# Side-chain swaps in a nanobody designed against a Nitrospirota globin

The target was a globin from Nitrospirota: MSDVLKSFQRVRHQGLAEKFYEALLQADPRIKMMFKNTNFERQRELFVHGVLMLIEYANGKTLGEMAIKRLGELHSRRKMSVPPDLYPIWVNCLVETLAKLDPEFSPALDRQWRETLQKGLDVMTRMY

The starting nanobody (both chains numbered sequentially): EVQLVESGGGLVQAGGSLRLSCVASGITIGDHTLAWYRQPPGNERDWVATITRYGTDYADSVKGRFTVSRDNAKNTLYLQMNSLEPEDTATYYCWDMNSKIWGQGTLVTVSS

Backbone model:
Amino acid sequence: MSDVLKSFQRVRHQGLAEKFYEALLQADPRIKMMFKNTNFERQRELFVHGVLMLIEYANGKTLGEMAIKRLGELHSRRKMSVPPDLYPIWVNCLVETLAKLDPEFSPALDRQWRETLQKGLDVMTRMY
Amino acid sequence: EVQLVESGGGLVQAGGSLRLSCVASGITIGDHTLAWYRQPPGNERDWVATITRYGTDYADSVKGRFTVSRDNAKNTLYLQMNSLEPEDTATYYCWDMNSKIWGQGTLVTVSS
């Protein structure tokens, strides 16, 4: 099990999704507007699944590859038109939240999380 | 335009020291997660060091010899390289992980 997956497992039931959205909704007005009519109970479930798929993708798993391609299409100009310059904001909010919740968080985990998430997000950026 | 520009590379004898600089423009690097990577001739780019707002981390091959730091007033990332070895010969790149911006690289050559 990768150190990133272990980190995620330590915190996924410690309010990770809730604290993440608190930070995300304050990070950029475009993001706040995109979520104004959102059912956050469902959105938190989608977040957990999305993070797992990014980790699976970075680990070379076929299910992760399929999921990231679907997420890339959904976020593209052809569907939701989520500007890719929001992805670094999303990553920064997630890593900041992990740093607050994971008692084992370290500079090494900071780098590993960012590298892991970036692999799938680069695919989604190219699909825009 | 957002840029990272490395400088301070050059030719140095084994056992010597160099300090690399990476100056950011168009962004403030503040408490970003920043890293140094290096690409030895004919090889892949390797991670060297990371600085976060929580601390630093180093590749085993450079621990105790290299120190990463930053000066927020100058918007600059540094890599102090001591006790240099020929195996440290590479093009060194800075990387801002928050903004996903690479520098252009600076060449360090360590002669025996």
């Amino acid at each position: 099990m990768s150190d990133v997956l272990k980190s995620f497992q330590r915190v996924r039931h410690q309010g990770l999704a809730e604290k993440f959205y608190e930070a995300l909704l304050q990070a950029d007005p475009r993001i706040k507007m995109m979520f104004k009519n959102t059912n956050f109970e469902r959105q938190r479930e989608l977040f957990v699944h999305g993070v797992l798929m990014l980790i699976e993708y970075a680990n070379g798993k076929t299910l992760g590859e399929m999921a990231i391609k679907r997420l890339g299409e959904l976020h593209s100009r052809r569907k939701m038109s989520v500007p890719p310059d929001l992805y670094p904001i999303w990553v920064n909010c997630l890593v900041e939240t992990l740093a607050k919740l994971d008692p084992e968080f370290s500079p090494a985990l900071d780098r590993q999380w960012r590298e892991t998430l970036q692999k799938g997000l680069d695919v989604m950026t190219r699909m825009y | 335009e957002v840029q990272l520009v490395e400088s301070g590379g050059g030719l140095v004898q084994a056992g010597g020291s160099l300090r690399l600089s990476c100056v950011a423009s168009g962004i403030t690097i503040g408490d970003h997660t920043l890293a140094w990577y290096r690409q030895p001739p004919g090889n892949e780019r390797d991670w060297v060091a990371t600085i976060t707002r929580y601390g630093t981390d180093y590749a085993d091959s450079v621990k105790g010899r290299f120190t990463v730091s930053r000066d927020n007033a100058k918007n600059t990332l540094y890599l102090q390289m001591n006790s240099l070895e020929p195996e440290d010969t590479a093009t060194y790149y800075c990387w801002d992980m928050n903004s996903k911006i690479w520098g252009q690289g600076t060449l360090v050559t360590v002669s025996s």

All structures and binding outcomes here were computed predictions rather than measurements.

## Trial 1: Tyr54 to Met

The Tyr54 to Met variant was predicted to lose much of its affinity. In the binder's CDR2 loop, Tyr54 had rested against the target's Ala99 and Phe105, whereas methionine yielded no reliable complex. A flexible, unbranched chain may have supported this hydrophobic contact poorly.

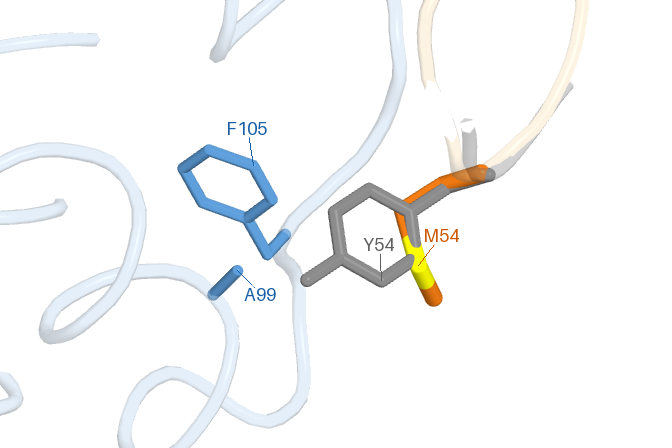
Tyr54 to Met, overlaid on the parent's pose near target Ala99 and Phe105, with the old side chain gray, the new one orange and target residues blue. In every panel, a dashed line is a polar contact in that particular model; the text counts only contacts that most of the models share.

## Trial 2: Lys100 to Phe

With Lys100 swapped to Phe, modelled binding was greatly enhanced. Lys100, in the binder's CDR3, had touched the target's Pro88 and Gln118. Phenylalanine kept both and also reached the target's Tyr87 and Val91, while binder Trp95 gained contact with Gln118. This largely nonpolar patch probably suited an aromatic ring better than a charged chain. The variant became the parent sequence.

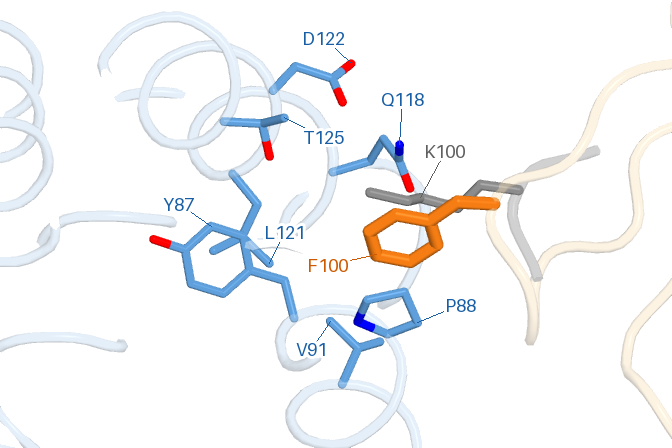
Lys100 to Phe, with target Tyr87, Pro88, Val91, Gln118 and Leu121.

## Trial 3: Met97 to Trp

When Met97 to Trp was tried, predicted binding dropped. The CDR3 methionine had lain against the target's Arg111 and Arg114; tryptophan met Arg114, Glu115 and Gln118 instead. Binder Asp57 gained contact with target Pro107 and Ala108, but binder Thr33 lost its hydrogen bond to target Asp110, and binder Thr50 left Arg111. The bulky ring seemed to shift the interface, and Met97 stayed.

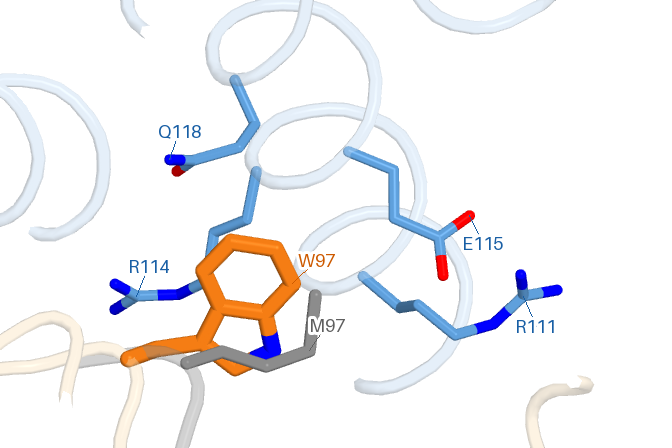
Met97 to Trp, with target Arg111, Arg114, Glu115 and Gln118.

## Trial 4: Thr50 to Gly

Judged against the parent sequence, the Thr50 to Gly variant had a far looser predicted hold. Thr50, in CDR2, had sat against the target's Arg111, and with glycine no dependable binding mode emerged. Removing the side chain presumably took away support for that arginine. Thr50 was kept.

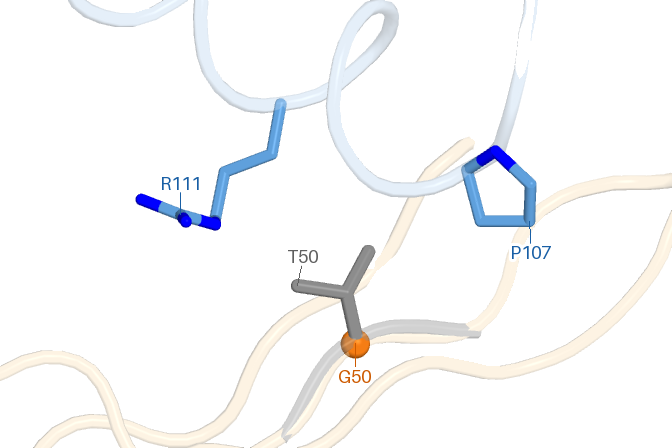
Thr50 to Gly, overlaid on the parent's pose near target Pro107 and Arg111.

## Trial 5: Thr50 to Met

Thr50 to Met produced a much looser binder than the parent sequence in the model. The contact with target Arg111 again gave way to an uncertain complex. Since both removing and lengthening the side chain were costly, the position appeared to need something of threonine's compact, branched shape.

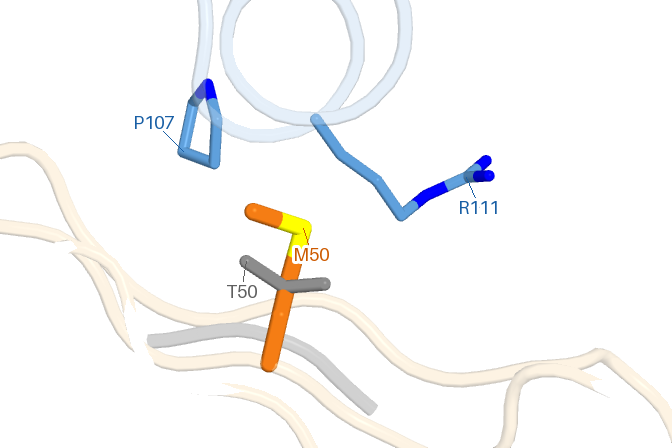
Thr50 to Met, with target Pro107 and Arg111.

## Trial 6: Tyr54 to Leu

Predicted binding improved with Tyr54 to Leu. Where tyrosine had touched the target's Ala99 and Phe105, leucine kept Phe105 and traded Ala99 for Pro107. Its branched shape may have fitted these nonpolar rings more snugly. Methionine's result suggested that hydrophobicity alone was insufficient, although that swap had been made before Phe100 was present. Leu54 joined Phe100 in the parent sequence.

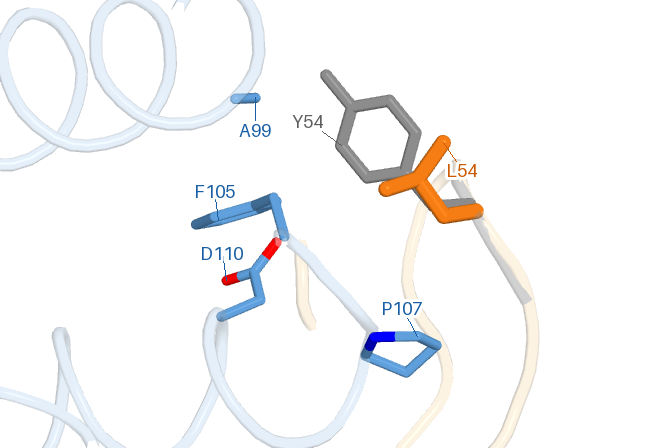
Tyr54 to Leu, with target Ala99, Phe105, Pro107 and Asp110.

## Trial 7: Gly55 to Asp

The Gly55 to Asp variant was expected to lose a great deal of affinity. Gly55, in CDR2, had only grazed the target's Pro107, and with aspartate the nanobody could not be placed reliably. Glycine permits close approaches and unusual backbone angles, either of which could have mattered here. It was retained.

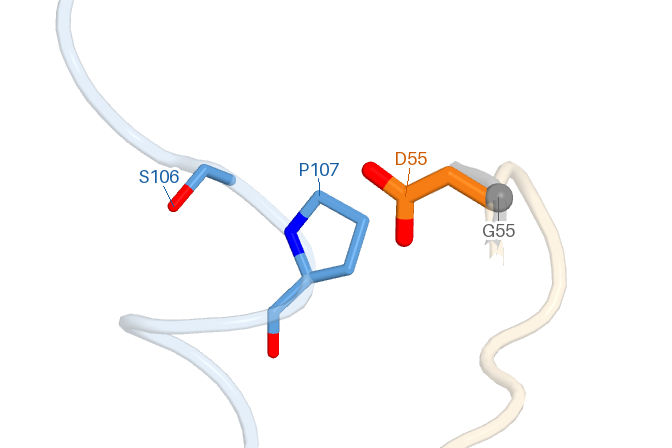
Gly55 to Asp, overlaid on the parent's pose near target Ser106 and Pro107.

## Trial 8: Gly55 to Trp

With Gly55 swapped to Trp, computed binding was sharply diminished. Tryptophan might have extended glycine's faint contact with target Pro107, but no trustworthy complex formed. A large neutral ring thus shared the fate of a small acid, suggesting that charge was not the main difficulty.

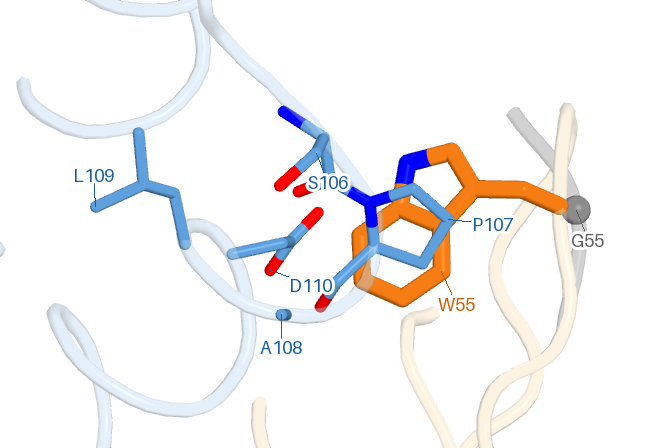
Gly55 to Trp, overlaid on the parent's pose near target Ser106, Pro107, Ala108 and Asp110.

## Trial 9: Thr33 to Asn

When Thr33 to Asn was tried, binding fell steeply in the model. Thr33, in CDR1, had donated a hydrogen bond to the target's Asp110 and nestled against both Asp110 and Arg114. Asparagine left the binding mode unresolved. Although also polar, its longer, flat amide probably could not reproduce the geometry of threonine's hydroxyl. Thr33 stayed.

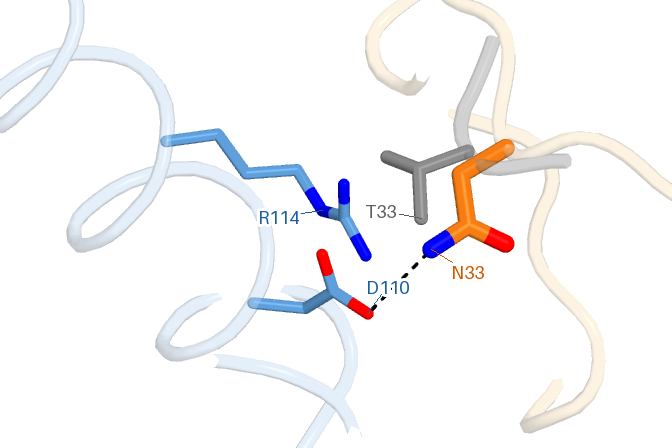
Thr33 to Asn, with target Asp110 and Arg114.

## Trial 10: Asn98 to Asp

Relative to the parent sequence, the predicted grip of the Asn98 to Asp variant was far weaker. Asn98, in CDR3, had lain against the target's Asn92, with a backbone hydrogen bond to it, and had also hydrogen-bonded to target Arg114. Aspartate gave no convincing complex, despite the prospect of pairing with that arginine. With size almost unchanged, the added charge or lost amide donor was the likely cause, and the swap was dropped.

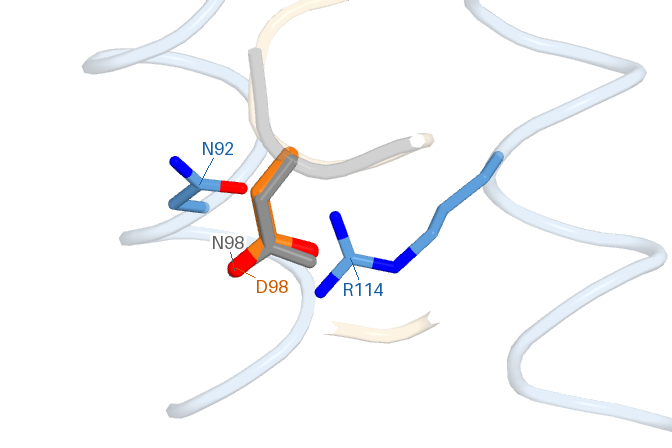
Asn98 to Asp, overlaid on the parent's pose near target Asn92 and Arg114.

## Trial 11: Asn98 to Leu

Asn98 to Leu gave a predicted binder much weaker than the parent sequence. Leucine's side chain cannot form hydrogen bonds, and no settled arrangement replaced asparagine's links to target Asn92 and Arg114. Taken with aspartate, this pointed to a need for a neutral, polar amide, so Asn98 remained.

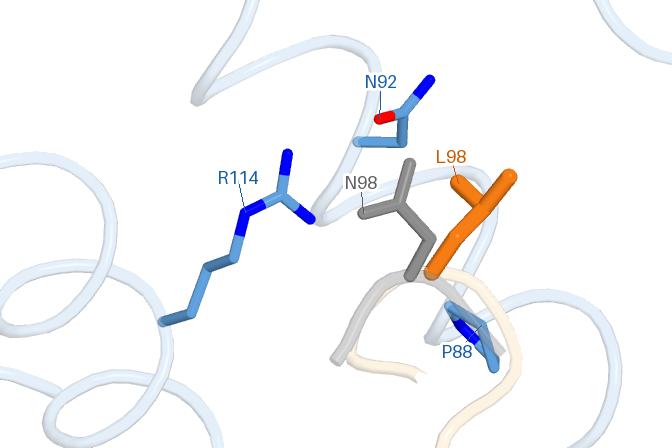
Asn98 to Leu, with target Pro88, Asn92 and Arg114.

## Trial 12: Phe100 to Tyr

Modelled binding worsened greatly with Phe100 to Tyr. Tyrosine kept the target's Pro88 and Gln118 and added a hydrogen bond to Gln118, but lost phenylalanine's contacts with target Tyr87 and Val91. Like the original lysine, it carried a polar tip and missed those residues, so the patch apparently favored a wholly nonpolar ring. Phe100 was kept.

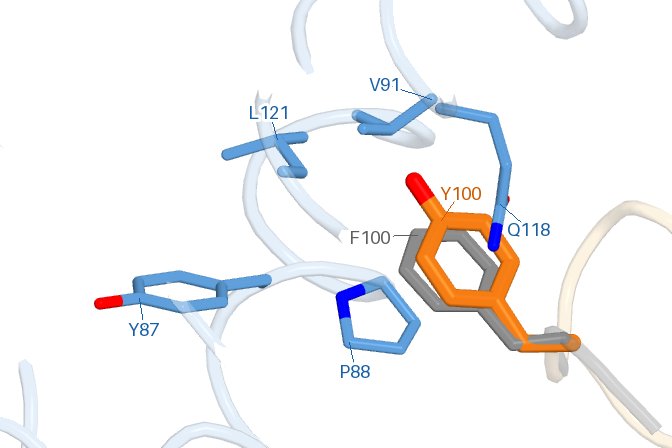
Phe100 to Tyr, with target Tyr87, Pro88, Val91, Gln118 and Leu121.

## Trial 13: Gly55 to Ser

The Gly55 to Ser variant was predicted to give up much of the parent's affinity. Even this small addition, where glycine had brushed target Pro107, left the complex uncertain. That strengthened the inference that the loop needed glycine's backbone freedom or its lack of bulk.

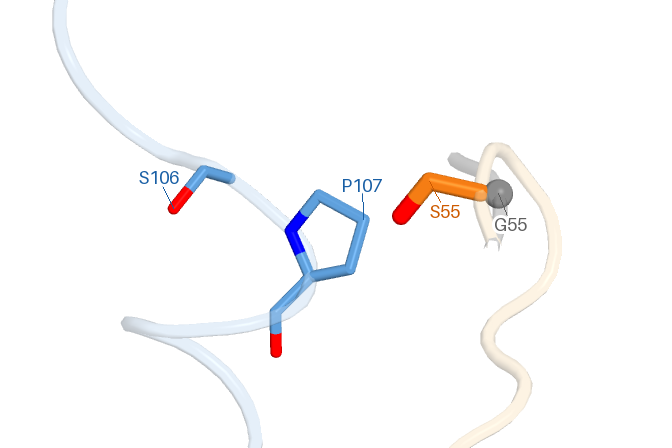
Gly55 to Ser, overlaid on the parent's pose near target Ser106 and Pro107.

## Trial 14: Thr33 to Glu

With Thr33 swapped to Glu, predicted binding was heavily reduced. Glutamate formed a salt bridge with target Arg114, but put a negative charge beside target Asp110, threonine's former hydrogen-bond partner. Binder Tyr37, Trp95 and Phe100 gained contacts with target Glu115, Arg114 and Leu121, respectively. However, binder Thr50 lost target Arg111, and binder Thr52 lost target Pro107 and Asp110. Repulsion and extra length probably displaced CDR2, and the swap was set aside.

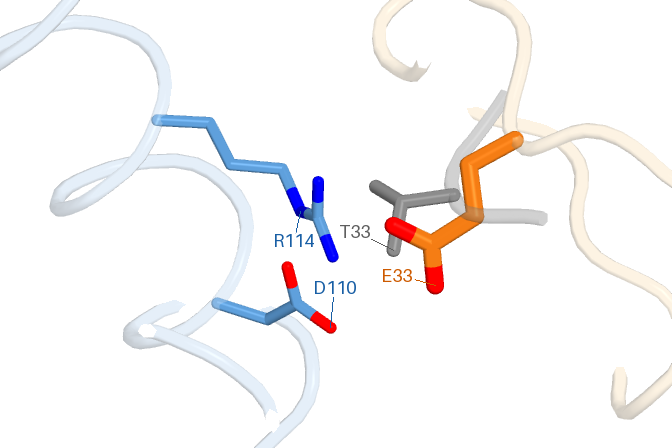
Thr33 to Glu, with target Asp110 and Arg114.

## Trial 15: Trp95 to Ser

When Trp95 to Ser was tried, computed binding rose. Trp95, in CDR3, had leaned on the target's Gln118, whereas serine made no lasting contact. Meanwhile, Tyr37 in the binder's framework gained close contact with target Glu115. Removing the large ring may have let the surfaces settle together, though the contacts did not fully explain the gain. Ser95 was carried into the parent sequence.

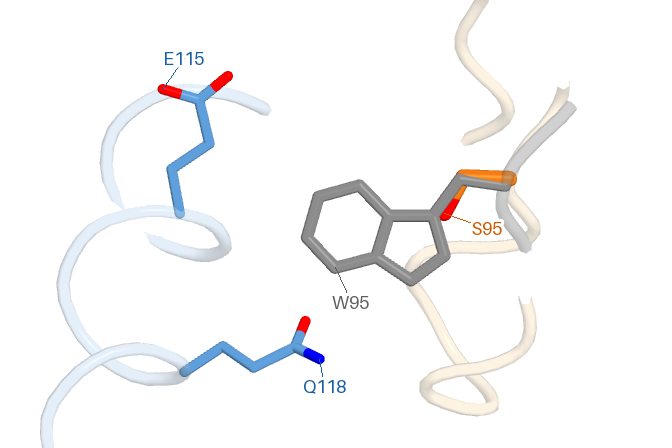
Trp95 to Ser, with target Glu115 and Gln118.

## Trial 16: Gly55 to Phe

Against the parent sequence, the Gly55 to Phe variant's modelled hold was far looser. Phenylalanine turned glycine's glancing touch on target Pro107 into a real contact. However, binder Thr52 lost Pro107, binder Thr50 lost target Arg111, and binder Thr33 lost a hydrogen bond to target Arg114. As with the other replacements, an added side chain seemed incompatible with the loop's fit, and Gly55 stayed.

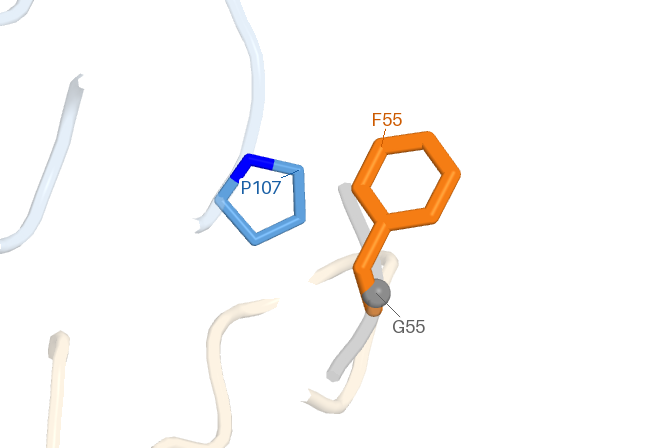
Gly55 to Phe, with target Pro107.

## Trial 17: Arg53 to Ser

Arg53 to Ser yielded a binder predicted to be about as tight as the parent sequence. Arg53, in CDR2, had formed a salt bridge with the target's Glu96, while serine had no persistent partner. The bridge apparently contributed little, as is common when water competes for both charges. With no clear gain, Arg53 was retained.

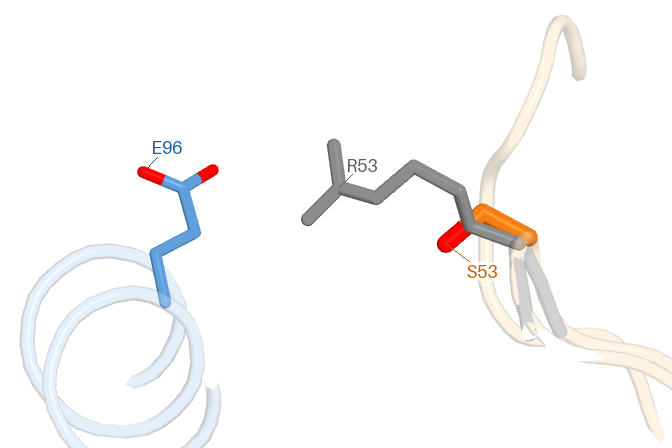
Arg53 to Ser, with target Glu96.

## Trial 18: Thr33 to Asp

Predicted binding deteriorated greatly with Thr33 to Asp. Threonine had hydrogen-bonded to both target Asp110 and Arg114; aspartate formed a salt bridge with Arg114 but sat near the like charge of Asp110. Binder Leu54 gained target Ser106, while binder Thr50, Met97 and Asn98 lost their links to target Arg111, Glu115 and Arg114, respectively. Because neutral asparagine had also fared badly, threonine's shape and hydroxyl probably mattered as well as charge. The parent sequence was unchanged.

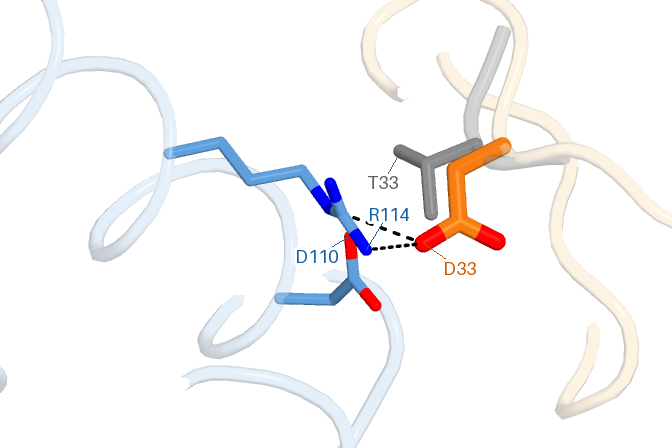
Thr33 to Asp, with target Asp110 and Arg114.

## The resulting design

The best design combined Lys100 to Phe, Tyr54 to Leu and Trp95 to Ser. It was predicted to bind far better than the starting nanobody, through a confidently modelled interface.

Its sequence was: EVQLVESGGGLVQAGGSLRLSCVASGITIGDHTLAWYRQPPGNERDWVATITRLGTDYADSVKGRFTVSRDNAKNTLYLQMNSLEPEDTATYYCSDMNSFIWGQGTLVTVSS

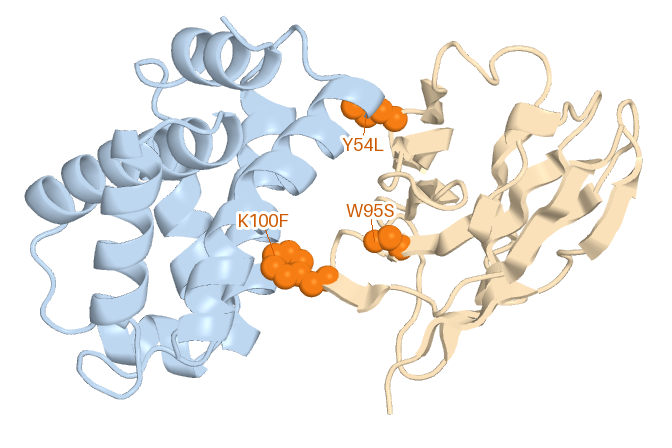
The whole final complex, with the target pale blue, the binder pale orange and the side chains that differ from the start as orange spheres.

## What the predictions favored for this target

The predictions favored well-fitted nonpolar side chains at two patches. Binder Phe100 covered the target's Tyr87, Pro88, Val91, Gln118 and Leu121, and binder Leu54 met the target's Phe105 and Pro107. A polar tip at position 100 or methionine at 54 was disfavored.

Around the target's charged helix, they favored neutral residues of particular shapes. Binder Thr33 hydrogen-bonded to target Asp110 and Arg114, and binder Asn98 linked target Asn92 and Arg114. Binder Thr50 and Met97 lay against target Arg111. Binder Tyr37, Trp47, Thr52 and Asp57 also made contacts but were never varied.

Small residues were preferred at binder position 55, where no replacement for glycine was tolerated, and at 95, where serine beat tryptophan. Arg53's salt bridge appeared dispensable. The swaps to avoid were acids at 33 or 98, tryptophan at 97, and others that disturbed these close fits, even when they offered a new contact of their own.